An asparagine on a loop stands out from a site built mostly of strands. It belongs to the target, a bacterial gamma-butyrobetaine hydroxylase-like N-terminal domain-containing protein.

Target sequence: MTEKNEKNKLIHHETVNGLLLLKWGDGLESALEFQTLREHCPCANCAGEKDIFGNIYKGAPETKIENSDKLSGIQPIGYYALRPFWMDGHNTGIYSFELLRSLCEKSQN

Starting minibinder, 92 residues: DNMLLMEAAKKVYKLFEEFEREGRVVLGESDDPTAVIFSLRDKKGRLLSYLLRLKIKDGELDMSIYRIRAKETPKEFLDEIARRVEEIFENL

Here is the predicted structure of the unmutated complex.
């Protein structure tokens, strides 16, 4: 039986100086640049969806390039994700704690 | 008290300016005086980046160090930073 995965448990989050600060249940304290967060937005328009032939189809961009990496806010979703609100109006990305943790580990290699 | 936090932040920033003059860190820019962005160089000269965050927690000054881009943690220097910051807190 799998025990609770403390490394994917988000204890604290805040934003400062263009960074999302994250504290994890296993003690890791890490920060993600807003640009990194935006570049890995998991929504269908940003990440796309595969068809049965393996082609990725993305929705039309709905945002200006300006302010696409500046947050106006960030909202917890239940106990499993964060939802950023970008200053260009984009707000459709739901970042699971598992995704956020993987981004933190990727930026630290 | 926000005034106590700002006084501590000012002294912590001066400490990091000293570290930079000694060649031990490279200071980054920050718009928040309670958040110090700094980098250390590894053996290959590459930058390992951190943010030191000061806050009031339960009426007391509190400090956290976040990894921005850091493959490893230089424990001796981070321990020195923590000790020096605690001395600042004790002498406000």
């Amino acid at each position: 039986m799998t025990e609770k995965n403390e490394k994917n448990k988000l204890i604290h989050h805040e934003t400062v100086n263009g960074l999302l600060l994250l504290k994890w249940g296993d003690g890791l304290e890490s920060a993600l640049e807003f640009q990194t967060l935006r570049e890995h937005c998991p929504c269908a328009n940003c990440a796309g969806e595969k068809d049965i032939f393996g082609n990725i189809y993305k929705g039309a961009p709905e945002t200006k390039i300006e302010n696409s990496d500046k947050l106006s806010g960030i909202q917890p979703i239940g106990y499993y994700a964060l939802r950023p609100f970008w200053m260009d109006g984009h707000n459709t990305g739901i970042y699971s704690f598992e995704l956020l943790r993987s981004l933190c580990e990727k930026s630290q290699n | 008290d926000n005034m106590l936090l700002m006084e501590a932040a000012k002294k912590v920033y001066k400490l990091f300016e000293e570290f930079e003059r000694e060649g031990r860190v490279v200071l980054g820019e920050s718009d928040d005086p309670t958040a110090v962005i700094f980098s250390l160089r590894d053996k290959k000269g590459r930058l390992l980046s951190y943010l030191l965050r000061l806050k009031i927690k339960d009426g007391e000054l509190d400090m956290s160090i976040y990894r921005i881009r850091a493959k490893e943690t230089p424990k001796e220097f981070l321990d020195e930073i923590a000790r020096r910051v605690e001395e600042i807190f004790e002498n406000l």

Every structure and effect here is computed, with no experimental confirmation. Each step edits the reference, meaning the best design so far, and is compared with it. Residues are the binder's unless marked as the target's.

## Step 1

Does A35->M + R53->T + I68->F improve or spoil predicted binding? It spoils it badly. In the reference, R53 forms a salt bridge with target E14, and I68 rests against target L19. The variant has no reliable placement, so lost charge pairing and crowding are only possible causes.

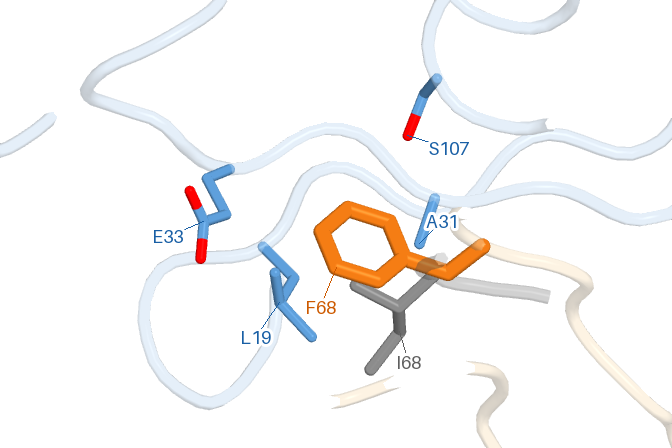
I68->F, old side chain gray and new orange, with target L19, A31 and E33 in blue. Here and below, any dashes link polar atoms that lie close in one sampled model; the discussion ignores those that don't recur across predictions.

## Step 2

Is S30->I + R53->L + R67->Q a predicted improvement? No, it is a setback. I30 loses the hydrogen bond to target N17, and L53 trades its salt bridge for contact with target V16. Q67 keeps the backbone bonds to target E29 and A31 but leaves target L28 and Q108. Any of these losses could matter.

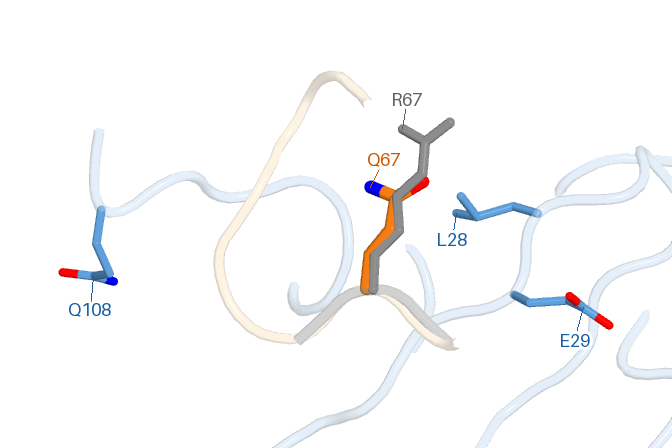
R67->Q beside target L28, E29 and Q108.

## Step 3

What does L51->A + M63->Q do to predicted affinity? It raises it, and both edits enter the reference. Shrinking position 51, on the second strand, gives up contact with target L21, while A35, Y66 and I68 gain contacts with target V16, L22 and E33, respectively. The surfaces may fit better, though Q63 could contribute without a lasting contact.

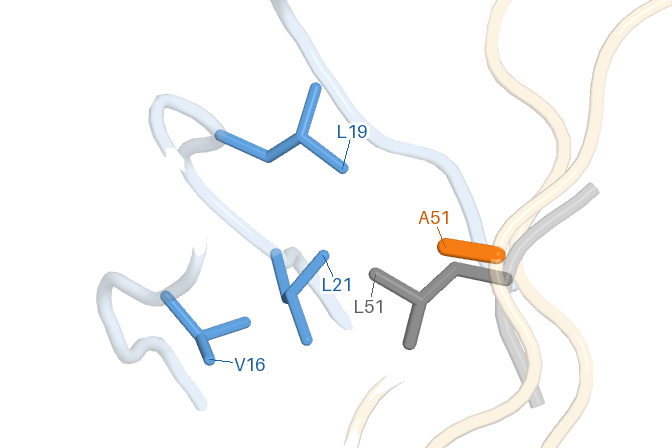
L51->A near target V16, L19 and L21.

## Step 4

Does D32->N + R69->H help or harm modelled binding? It seems to do neither. N32 keeps the loop's contacts with target V16 and N17, and H69 replaces a salt bridge to target E33 with a hydrogen bond. Neither charge appears essential.

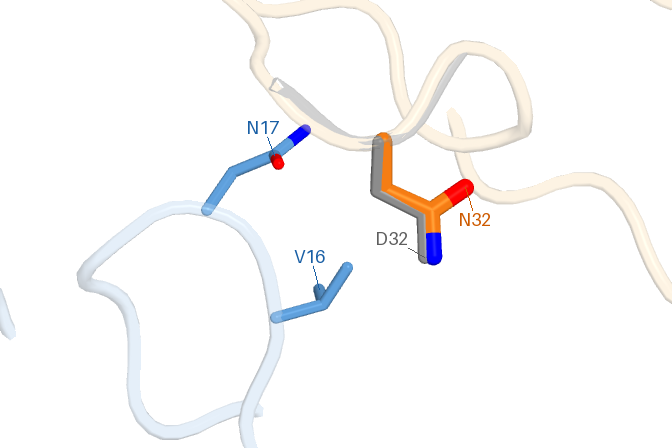
D32->N beside target V16 and N17.

## Step 5

Is R53->K + R67->L expected to beat the reference? No, it falls behind. L67 keeps its backbone bonds and K53 still pairs with target E14, but K55 loses its own bridge there, and positions 35 and 53 lose packing against target V16. Positive charge alone may be insufficient at 53.

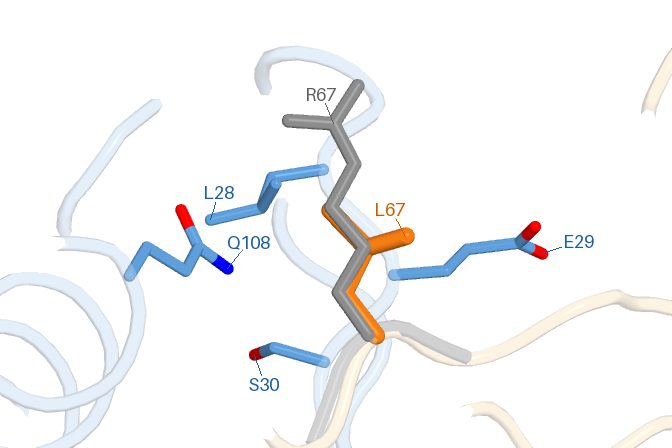
R67->L among target L28, E29 and Q108.

## Step 6

How does A35->L + K55->R + R69->K affect computed affinity? It leaves it about level. L35 lies against target V16 and N17, while both charged edits lose salt bridges and R55 approaches the like charge of target K23. Added packing may offset poorer electrostatics.

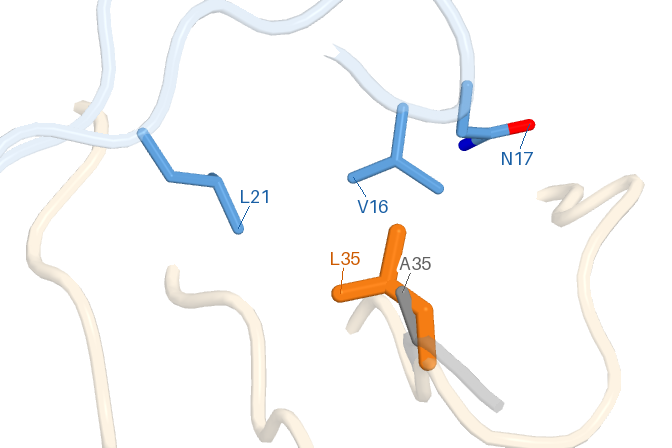
A35->L with target V16, N17 and L21.

## Step 7

Does D31->S + Y66->M strengthen or weaken predicted binding? It weakens it greatly, leaving no dependable pose. In the reference, D31 makes a backbone hydrogen bond with target N17, and Y66 spans target L21, L22, K23, E29 and S30. Flexible methionine may be a poor substitute for that broad ring.

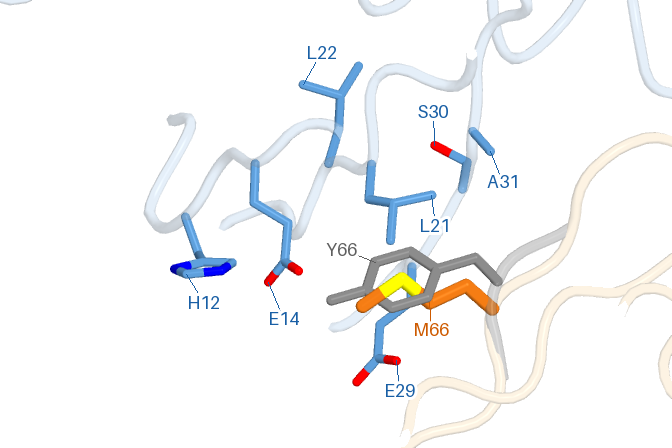
Y66->M near target L21, L22, E29 and S30.

## Step 8

Is S30->E + D32->E + I68->F a better binder in the predictions? No, it is far worse and cannot be placed with confidence. Phenylalanine may again be too bulky beside target L19 and E33, although the loop glutamates could also disturb the fit around target N17.

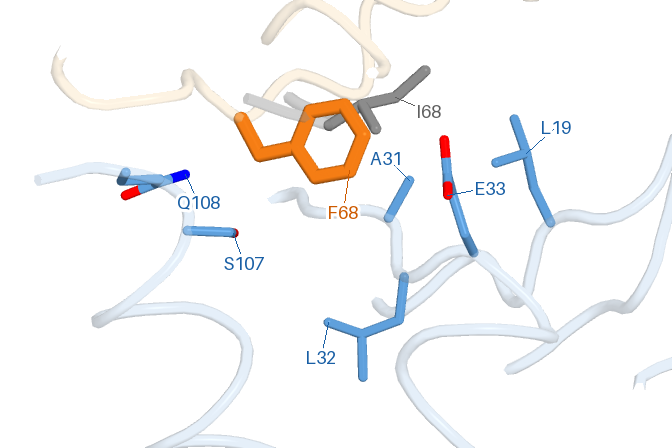
I68->F beside target L19, A31 and E33.

## Step 9

What does S30->R + I68->K do to expected affinity? It reduces it sharply. R30 only grazes target N17. K68 gains a salt bridge with target E33 but leaves target L19, and K55 loses its bridge to target E14. The new charge pair apparently cannot repay those losses.

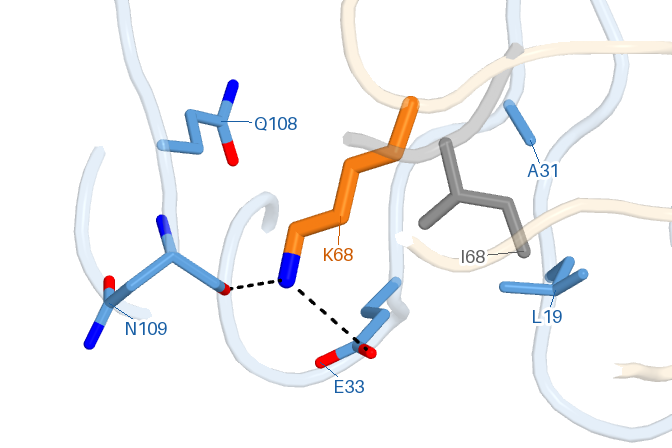
I68->K with target L19, A31 and E33.

## Step 10

Does A35->V + K55->M + Y66->F improve or spoil modelled binding? It spoils it severely. The edits add branching beside target V16, remove a charge facing target E14 and strip the hydroxyl from Y66. With no trustworthy pose, the cause stays open.

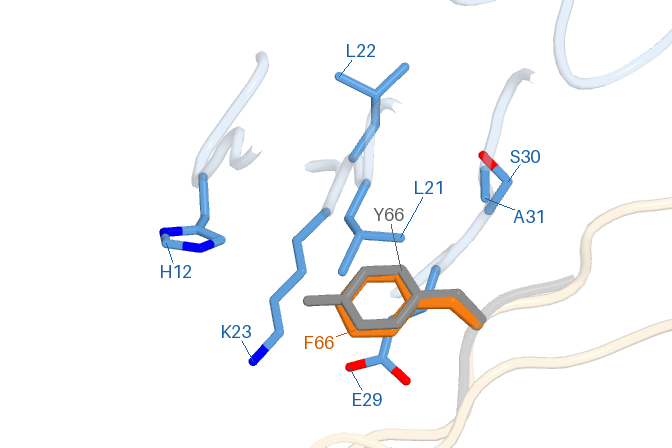
Y66->F among target L21, K23 and E29.

## Step 11

Is S64->Y + I68->R a predicted advance? No, it is a large setback, with no convincing placement. Small S64 hydrogen-bonds to target K23 and E29 in the reference. Tyrosine may crowd that spot, while arginine would put charge near hydrophobic target L19.

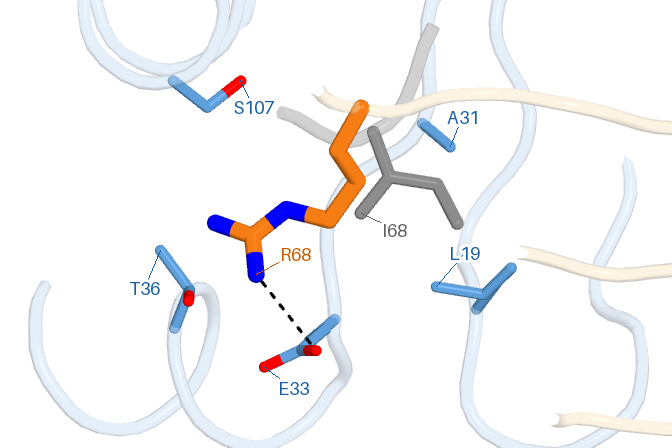
I68->R near target L19, A31 and E33.

## Step 12

What does A8->L + Y50->F + A82->K do to computed affinity? It raises it, and this variant becomes the reference. Positions 8 and 82 lie in helices and 50 in the second strand, none steadily touching the target before or after. Contacts do not explain the gain, though a better supported fold might.

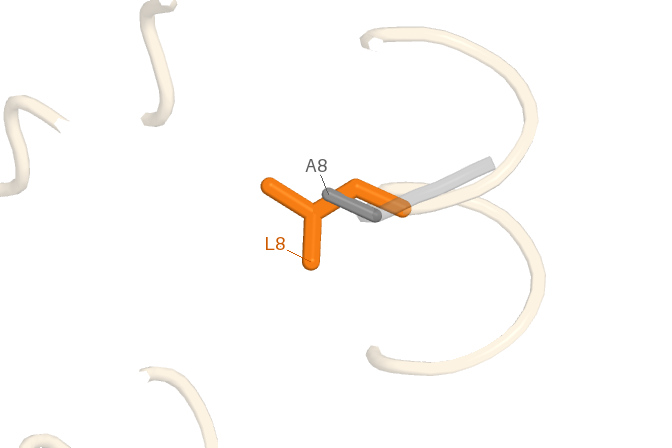
A8->L, with no target residue close enough to draw.

## Step 13

Does E17->K + D32->N help or harm predicted binding? Apparently neither. Helix position 17 makes no lasting target contact, and N32 again preserves the contacts with target V16 and N17, plausibly because asparagine closely matches aspartate in shape.

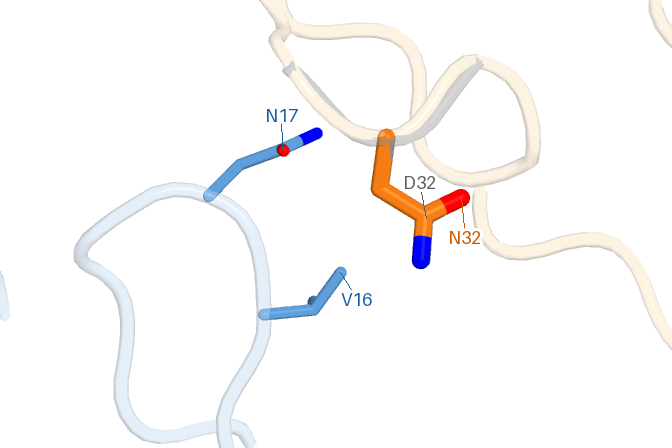
D32->N with target V16 and N17.

## Step 14

Is R53->L + R67->Y + A70->S expected to bind better? No, far worse. L53 cannot form the salt bridge with target E14, and Y67 loses both the backbone pairing with target E29 and A31 and the hold on target Q108. S70, like alanine, only brushes the target, so the first two edits are likelier causes.

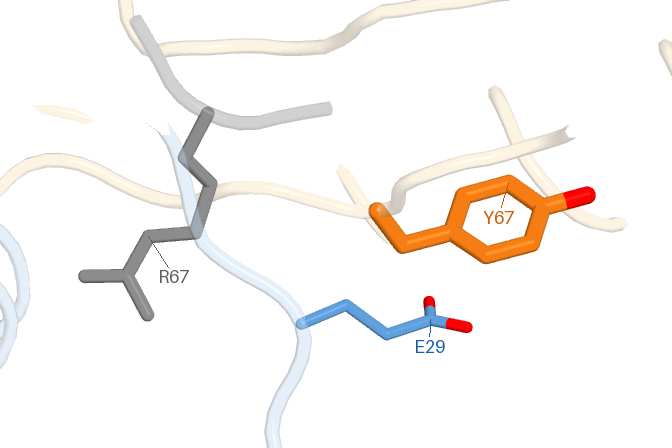
R67->Y near target E29, with the old binder laid onto the new pose.

## Step 15

How does I37->L + A70->G affect modelled affinity? It leaves it much the same. On the first strand, L37 retains hydrophobic contact with target L19 and also reaches target N17. Loop position 70 still only skims target S107 and Q108.

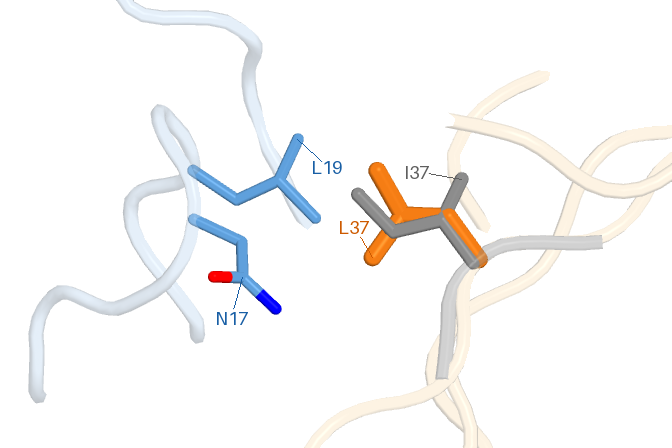
I37->L beside target N17 and L19.

## Step 16

Does E20->D + A70->G strengthen or weaken predicted binding? It weakens it greatly. G70 gains a backbone hydrogen bond with target Q108, but the binder shifts, and D31 and D32 lose theirs with target N17. Since G70 is tolerated in step 15, suspicion falls on helix residue D20 or the combination, although D20 has no lasting target contact.

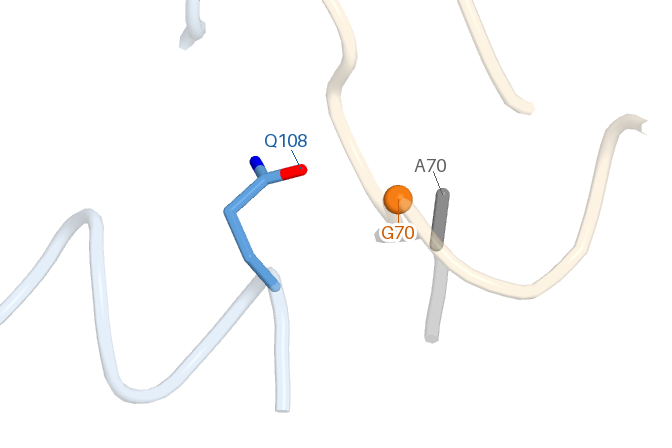
A70->G beside target Q108.

## Step 17

Is S64->W + I68->V + A70->L a computed improvement? No, it falls far behind. W64 replaces hydrogen bonds to target K23 and E29 with packing, and the shorter V68 no longer reaches target L19. New contacts from L70 to target L28, C104 and E105 seemingly fail to compensate.

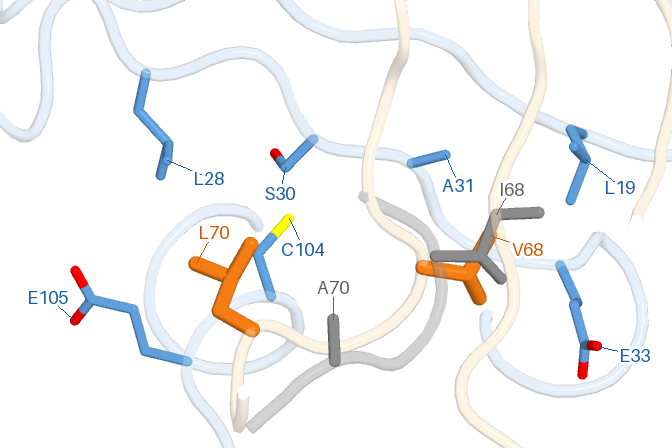
I68->V + A70->L with target L19, L28, A31, C104 and E105.

## Step 18

What does E20->D + D31->E + E90->R do to predicted affinity? It cuts it sharply. The binder shifts, with E31 bonding to target E14 and T15 while D32 leaves target V16 and N17. Neither helix edit contacts the target steadily, but D20 accompanies a similar shift in step 16, suggesting an indirect effect.

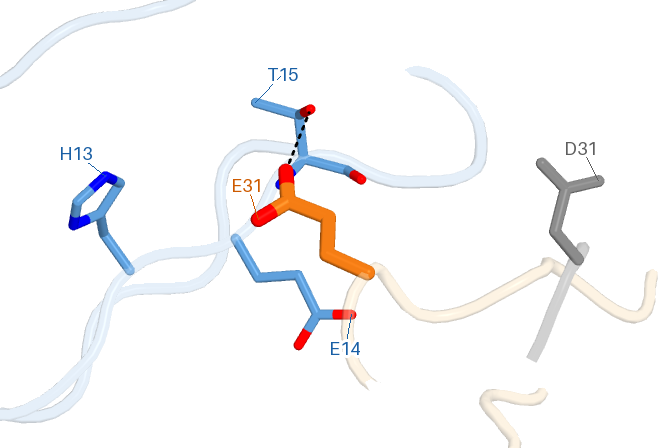
D31->E near target H13, E14 and T15, with the old binder laid onto the new pose.

## What the target favors

The best design comes from step 12 and carries A8->L + Y50->F + L51->A + M63->Q + A82->K. It is predicted to bind far better than the start, with a confidently modelled interface.

Final sequence: DNMLLMELAKKVYKLFEEFEREGRVVLGESDDPTAVIFSLRDKKGRLLSFALRLKIKDGELDQSIYRIRAKETPKEFLDEIKRRVEEIFENL

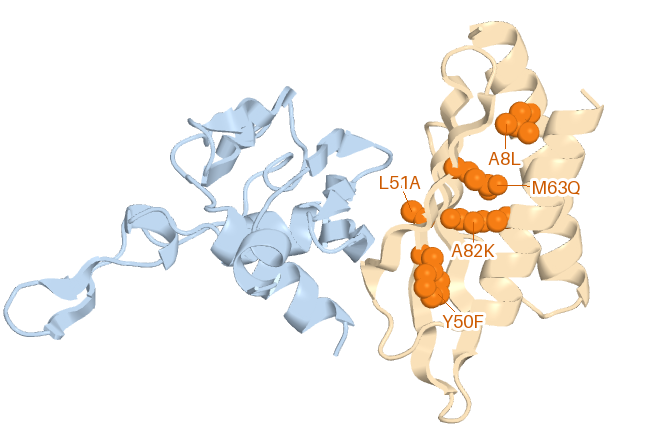
The final complex, target pale blue and binder pale orange, with side chains that differ from the start as orange spheres.

The predictions favor an interface carried by the binder's third strand. R67 pairs its backbone with target E29 and A31 and holds target Q108. Around it, they prefer a small hydrogen-bonding serine at 64, a broad tyrosine at 66 and a hydrophobic isoleucine at 68 against target L19. Arginine at 53 faces target E14, supported by K55, while D31, D32 and A35 hold the target's V16 and N17 region. Asparagine at 32, leucine at 37 and histidine at 69 appear tolerated.

The predicted gains come with a small residue at 51 and edits outside the contact surface. Because edits always come in groups, individual preferences remain inferences. With that caution, the predictions favor avoiding bulkier, shorter or charged residues at 68, large rings at 64, replacement of R53, Y66 or R67, and shortening of E20.